# Swapping side chains on a minibinder for a UspA domain protein

Our target was a UspA domain-containing protein from Pseudomonadota. Its binding site centred on an exposed strand, flanked by helices and loops.

Target sequence: MRKNYLVIIDESDELKNAIYFAAKRSAVNNADLIMLYVVRPAVNTEWASVGNLIEQEETSEGKKISRLWSAVVEEKFKIKPKIIIKMGDKVDEIIKFLKEDKTIRSLVLASSIENDNPGPIIKSLSKKMNDLPVPLVIIPGLISEKELDNLI

Starting 68-residue minibinder: NSKAFLVVLRPDKKRPGYVHAEITLHAEIKKGGNTISNRETLTGIISFDDAAKILVLLDKIAKEFEAQ

Folding the sequences together gives this model.
């Protein structure tokens, strides 16, 4: 049965709102929160050893960021998120993961804090929306925690 | 004062590029110690591109409302 929530870990300022919404929904529904970080492959490098180092550094940073957000979620909502690290094209890996894990109910994103821009993941999904197996939930990138609570 | 929105998009099985959209708006306005609250939900089948434009417009309106 689908009940779990997926968020995508990156370094955007709007990520906090997606995490808080998904974490609160997960806690209320006794569901898991899944945090996915997608590492970009090292491309256009002449040296395989340099490419390996770049990928190792991005993987290390992705784990660090994911663990920091996991700690915030554990402290605030008393749930322990599951951390998943994948490598590849971000949107392709998101859709692939959603198709593989049948427990996921929805993908939660926040809108971009930049003017006139819904965000890069939302824009990229337009080309692959028919492949998305679960609803996409979008909340504002620039709202307070109190305003978020009114949506839950 | 506060306002927020929630957008839920599900792909339409029959029309590529279209989604079943559920848009929830919530606003609270404080007047002289009182709070007035309203919540509205709109549903429909629209293109994903139109849903993205609506999302951008909702963000814009929220920012302009706060600036007043």
């Amino acid at each position: 049965m689908r009940k779990n929530y997926l968020v995508i870990i990156d370094e955007s300022d709007e990520l906090k709102n997606a995490i808080y919404f998904a974490a609160k929904r997960s806690a209320v529904n006794n569901a898991d929160l899944i945090m996915l970080y997608v590492v970009r492959p090292a491309v256009n490098t002449e040296w395989a050893s340099v490419g390996n180092l770049i990928e190792q550094e991005e993987t290390s940073e992705g784990k660090k960021i994911s663990r920091l957000w996991s700690a915030v979620v554990e402290e605030k909502f008393k749930i322990k998120p599951k951390i998943i690290i994948k490598m590849g094209d971000k949107v392709d890996e998101i859709i692939k993961f959603l198709k593989e894990d049948k427990t996921i109910r929805s993908l939660v994103l926040a809108s971009s804090i930049e003017n006139d821009n819904p965000g890069p993941i939302i824009k990229s999904l337009s080309k692959k929306m028919n492949d998305l197996p679960v609803p996409l939930v979008i909340i504002p990138g620039l709202i307070s925690e109190k305003e978020l609570d009114n949506l839950i | 004062n506060s306002k927020a929105f929630l957008v839920v998009l599900r792909p339409d099985k029959k029309r590529p590029g279209y989604v079943h959209a559920e848009i929830t708006l919530h606003a609270e306005i404080k007047k002289g110690g009182n709070t007035i609250s309203n919540r509205e939900t709109l549903t429909g089948i629209i293109s994903f591109d139109d849903a993205a434009k609506i999302l951008v417009l909702l963000d814009k309106i929220a920012k302009e409302f706060e600036a007043q």

Every structure and outcome here came from a model's prediction, and none from an experiment.

At the outset, Val7 and Leu9 in the binder's first strand made backbone hydrogen bonds with target Ile138 and Leu136. The binder's helix lay alongside, reaching target Ile122, Met129 and the loop around Asp116. We compared each mutant with the best design so far, on which it was built.

## 1. Ala62→Lys

Ala62→Lys, in the binder's helix, was predicted to be helpful. Alanine had made no lasting contact, whereas lysine lay against target Ile143 and formed a salt bridge with Glu147. Its length and positive tip probably suited this partly greasy, partly acidic patch. The swap was kept.

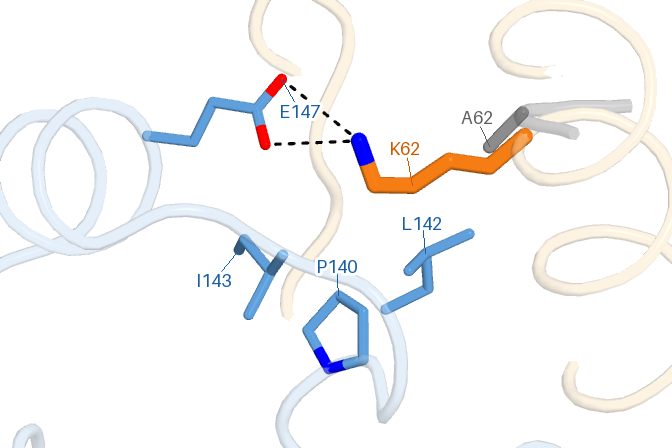
Ala62→Lys, with the old side chain gray, the new one orange, and target Pro140, Leu142, Ile143 and Glu147 blue. The close-ups each come from a single predicted structure, whose polar contacts are dashed; a bond that most other predictions lack is treated as absent in the text.

## 2. Leu9→Trp + Arg39→Val

Leu9→Trp + Arg39→Val left predicted binding about the same. Tryptophan preserved the strand pairing and also reached target Ile122, while valine, in the third strand, gave up arginine's hydrogen bond to the target's Asn150 backbone. A gain may have offset a loss, and neither swap was kept.

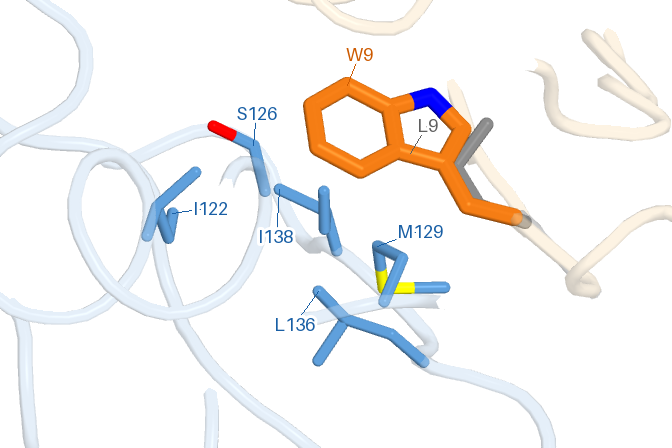
Leu9→Trp beside target Ile122, Leu136 and Ile138.

## 3. Glu28→Asp + Glu66→Leu

Glu28→Asp + Glu66→Leu was predicted to be harmless, though no improvement. In the second strand, the shorter aspartate still hydrogen-bonded to target Asn150 but lost the salt bridge with Lys146. In the helix, leucine removed a negative charge near target Glu147, perhaps compensating. The pair was set aside.

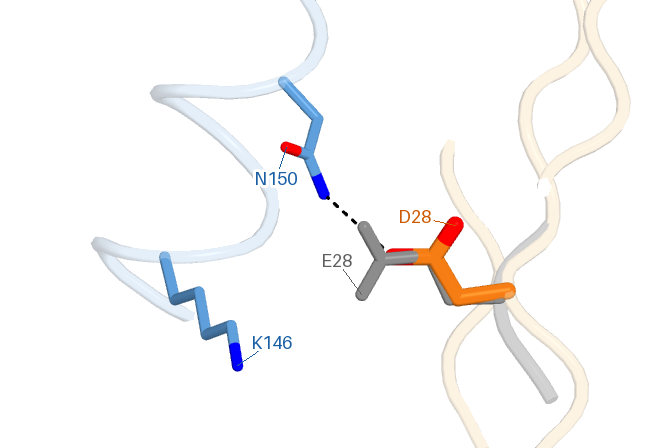
Glu28→Asp with target Lys146 and Asn150.

## 4. Leu6→Phe + Pro11→Trp

Leu6→Phe + Pro11→Trp gave a far poorer predicted binder. Phenylalanine touched target Phe21 and Leu151, as leucine had, but tryptophan traded proline's contact with target Met129 for Pro133 and Val134. Between them, binder Val7 and Leu9 lost packing against the target strand. Added bulk may have unsettled the first strand, though neither swap could be blamed alone.

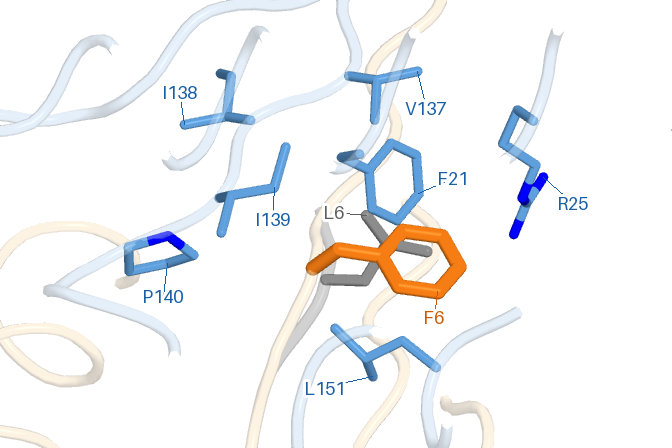
Leu6→Phe among target Phe21, Arg25, Val137 and Leu151.

## 5. Phe5→Leu + Lys63→Leu

Phe5→Leu + Lys63→Leu was predicted to destabilize the complex greatly. The smaller residue at strand position 5 still met target Pro140. On the helix, removing lysine cost a hydrogen bond to target Asn115 and contact with Leu142. This mutant alone could not tell us which change mattered.

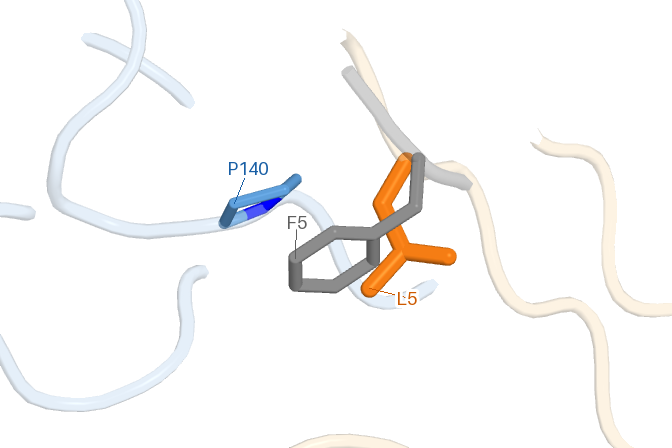
Phe5→Leu next to target Pro140.

## 6. Arg15→Thr + Leu55→Ser

With Arg15→Thr + Leu55→Ser, the design became a poorer predicted binder. Loop position 15 only grazed target Asn130 either way. In the helix, leucine had rested against target Ser111 and Ile138, which serine scarcely reached, and binder Asp59 lost its hydrogen bond to that same Ser111. Lost nonpolar packing at position 55 seemed the likelier cause.

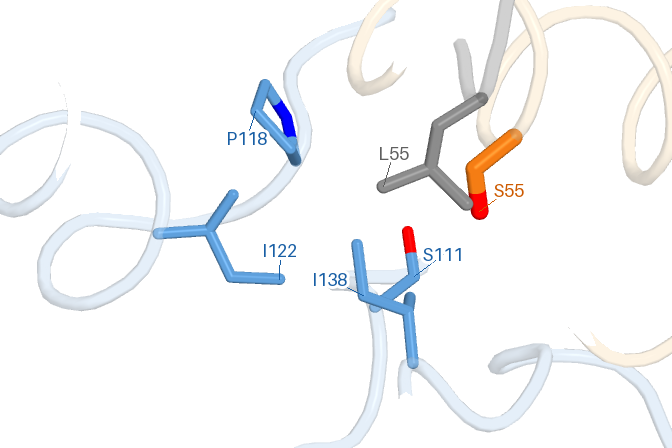
Leu55→Ser with target Ser111, Ile122 and Ile138.

## 7. Phe48→Tyr

The helix swap Phe48→Tyr was predicted to stabilize the complex. The ring stayed against target Ile122, Leu125, Ser126 and Met129, and tyrosine added a hydrogen bond to the Ile122 backbone. Next door, binder Asp49 gained one to target Ser126. The hydroxyl apparently supplied a polar anchor without sacrificing ring packing, and this became the best design so far.

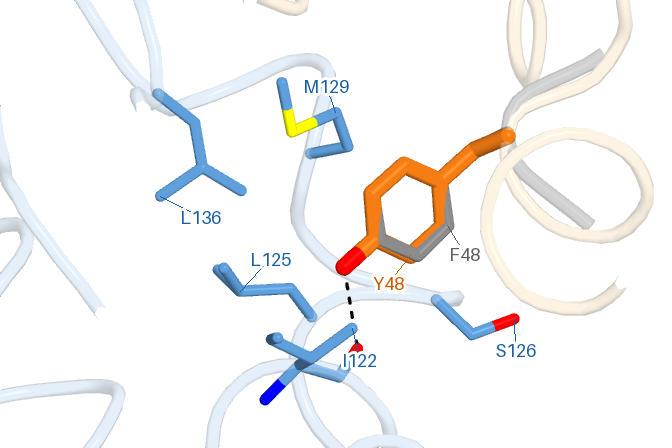
Phe48→Tyr against target Ile122, Leu125, Ser126 and Met129.

## 8. Arg10→Glu + Lys60→Leu

Predicted binding hardly moved with Arg10→Glu + Lys60→Leu. Strand position 10 touched target Pro135 whichever charge it carried. On the helix, Lys60 had no steady partner in this design, and leucine merely brushed target Asn115. Neither swap went forward.

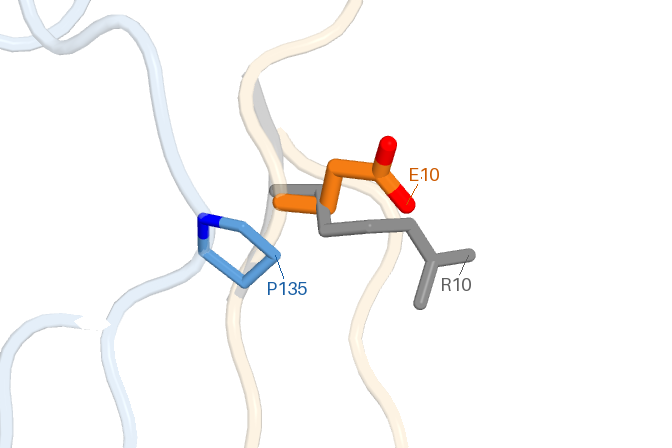
Arg10→Glu beside target Pro135.

## 9. Tyr48→Phe + Leu55→Val

Tyr48→Phe + Leu55→Val, both in the helix, was predicted to be roughly neutral. Phenylalanine gave up the hydrogen bond to target Ile122, while valine held target Ile138 but let go of Ser111 and Ile122. Since tyrosine had helped earlier, valine may have compensated, though the contacts did not clearly show how. Tyr48 and Leu55 stayed in the binder.

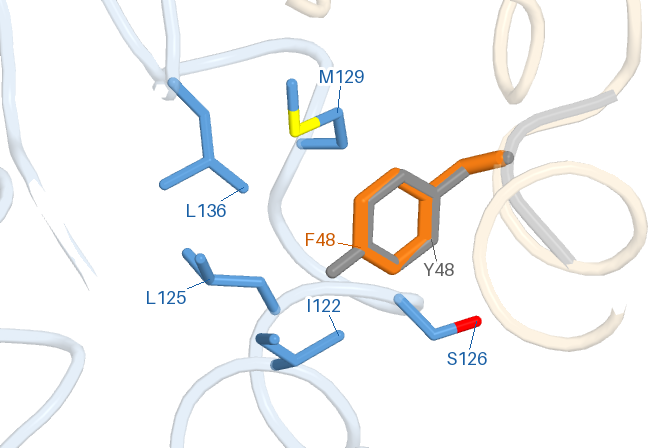
Tyr48→Phe with target Ile122, Leu125, Ser126 and Met129.

## 10. Leu6→Glu

Leu6→Glu was predicted to be very harmful. Leucine had nestled against target Phe21 and Leu151, and with glutamate the binder could not be placed reliably, so there were no new contacts to read. Perhaps this version of the first strand could not accommodate a charge beside those nonpolar residues.

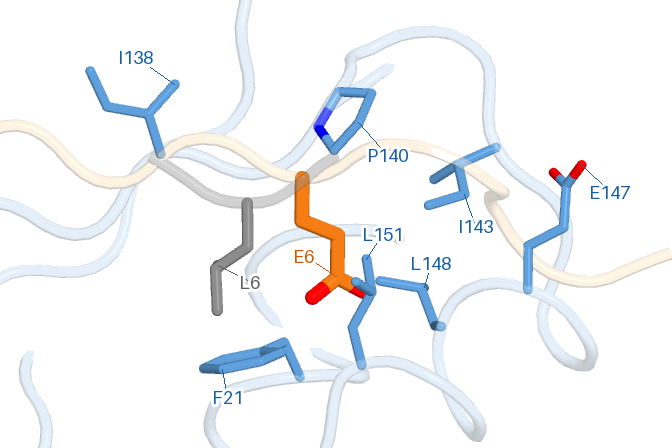
Leu6→Glu, laid onto the earlier design's pose, near target Phe21, Glu147 and Leu151.

## 11. Phe5→Leu

On its own, Phe5→Leu made a much poorer predicted binder. The ring had lain on target Pro140, and without it the modelled arrangement became uncertain. Aromatic faces often pack well on proline, which may explain why branched leucine was no substitute. This swap could also have accounted for mutant 5.

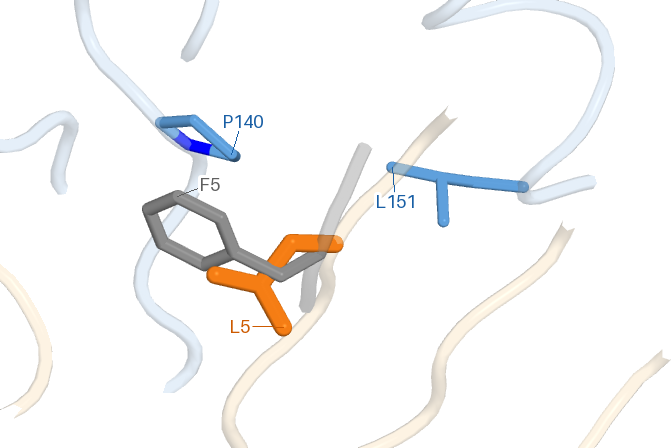
Phe5→Leu with target Pro140 and Leu151.

## 12. Val56→Phe

Back on the helix, Val56→Phe was predicted to destabilize the complex severely. Valine had fitted against target Asp116, Asn117 and Pro118, whereas phenylalanine touched Asn115 and Asp116. Binder Lys62 also lost contact with target Ile143. The rigid ring was probably too large for this stretch of loop.

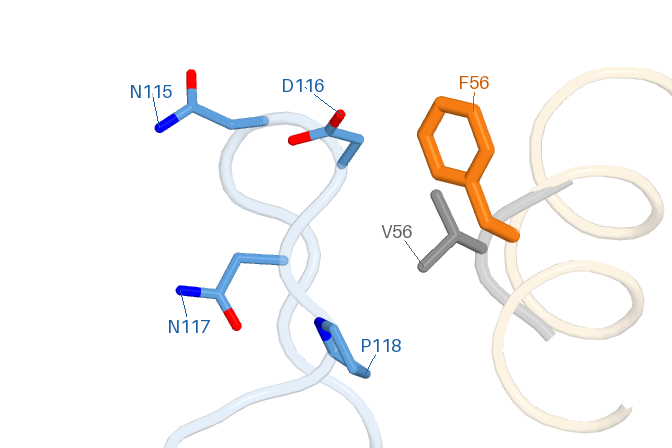
Val56→Phe beside target Asn115, Asp116, Asn117 and Pro118.

## 13. Phe5→Leu + Glu66→His

Phe5→Leu + Glu66→His was predicted to be highly harmful. Histidine removed the helix's negative charge near target Glu147, but no trustworthy complex emerged. Any relief from repulsion apparently could not make up for losing the ring on target Pro140.

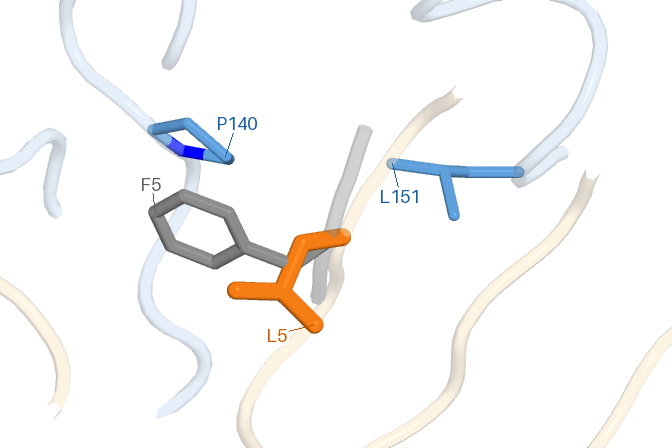
Phe5→Leu near target Pro140 and Leu151.

## 14. Leu6→Pro + Val7→Ile

Leu6→Pro + Val7→Ile produced a far poorer predicted binder. The original residues had covered target Phe21 and Leu151 and paired with Ile138, while the mutant had no dependable placement. Proline lacks a backbone NH and tends to distort strands, making it the main suspect, although it was not tested alone.

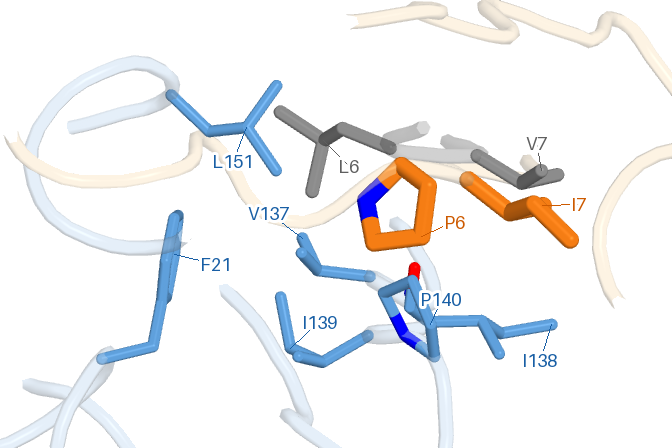
Leu6→Pro + Val7→Ile, overlaid on the earlier design's pose, with target Phe21, Ile138 and Leu151.

## 15. Lys3→Phe + Phe5→Tyr

In the first strand, Lys3→Phe + Phe5→Tyr was predicted to be helpful. Position 3 only skimmed target Glu147 before and after, but tyrosine kept a ring on target Pro140 and extended to Ile139. Binder Ser2 and Lys62 gained hydrogen bonds to target Glu147 and the Leu142 backbone, respectively. The contacts pointed toward tyrosine without isolating it, and both swaps were kept.

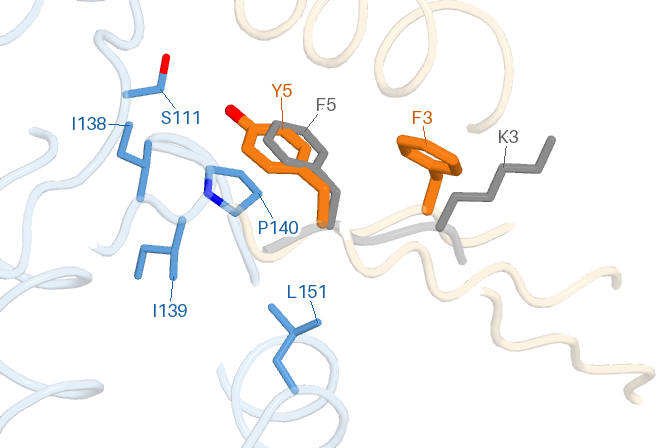
Lys3→Phe + Phe5→Tyr with target Ser111, Ile138, Ile139 and Pro140.

## 16. Leu6→Glu + Leu55→Val

Leu6→Glu + Leu55→Val gave a better predicted binder, and both swaps were carried forward. Glutamate left target Leu151, lay along Phe21 and Val137, and formed a salt bridge with Arg25. Valine kept target Ile138 but released Ile122.

Recall that the same glutamate had been very harmful in mutant 10. Here the binder also carried Phe3, Tyr5 and Val55, and some combination of them may have let the charge reach its partner.

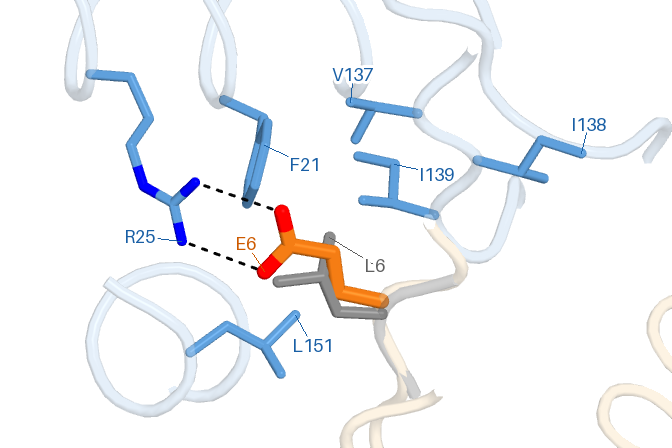
Leu6→Glu among target Phe21, Arg25 and Val137.

## 17. Val56→Leu

Val56→Leu was predicted to be harmless but brought no gain, so it was not kept. Leucine met target Asp116, Asn117 and Pro118 just as valine had, although binder Tyr5 lost a hydrogen bond to target Ser111, and binder Lys60 a salt bridge with target Asp116. The loop seemed to tolerate a flexible chain better than a ring.

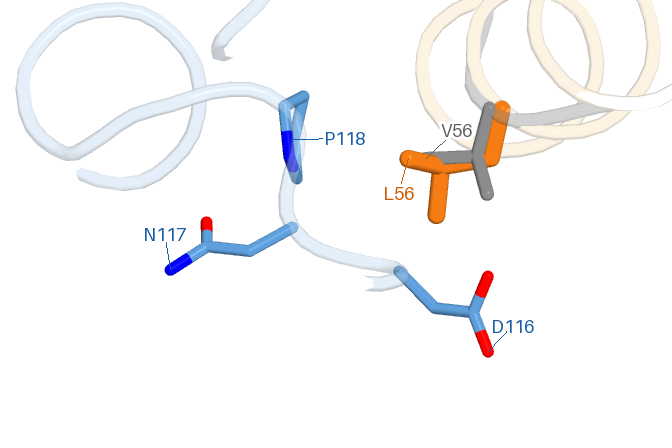
Val56→Leu beside target Asp116, Asn117 and Pro118.

## What this target wanted

The best design overall was mutant 16: NSFAYEVVLRPDKKRPGYVHAEITLHAEIKKGGNTISNRETLTGIISYDDAAKIVVLLDKIKKEFEAQ

It carried Lys3→Phe + Phe5→Tyr + Leu6→Glu + Phe48→Tyr + Leu55→Val + Ala62→Lys and was a far better predicted binder than the start, with a confidently modelled interface.

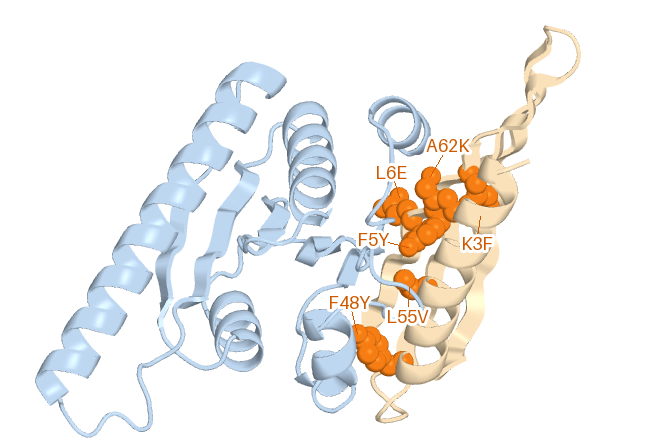
The whole final complex, with the target pale blue, the binder pale orange, and side chains that differ from the start as orange spheres.

So what should we take away? The predictions favored a binder strand paired through positions 7 and 9 with the target's strand, and an aromatic ring at position 5 over target Pro140. Position 6 took leucine, or glutamate reaching target Arg25, though the latter worked only alongside other swaps.

Along the binder's helix, they favored tyrosine at 48 for packing plus a hydrogen bond, valine or leucine at 55 and 56, and lysine at 62 facing target Glu147. They argued against leucine at 5 and phenylalanine at 56 and, less certainly because the swaps came in pairs, against serine at 55, proline at 6, and bulky rings at 6 and 11 together.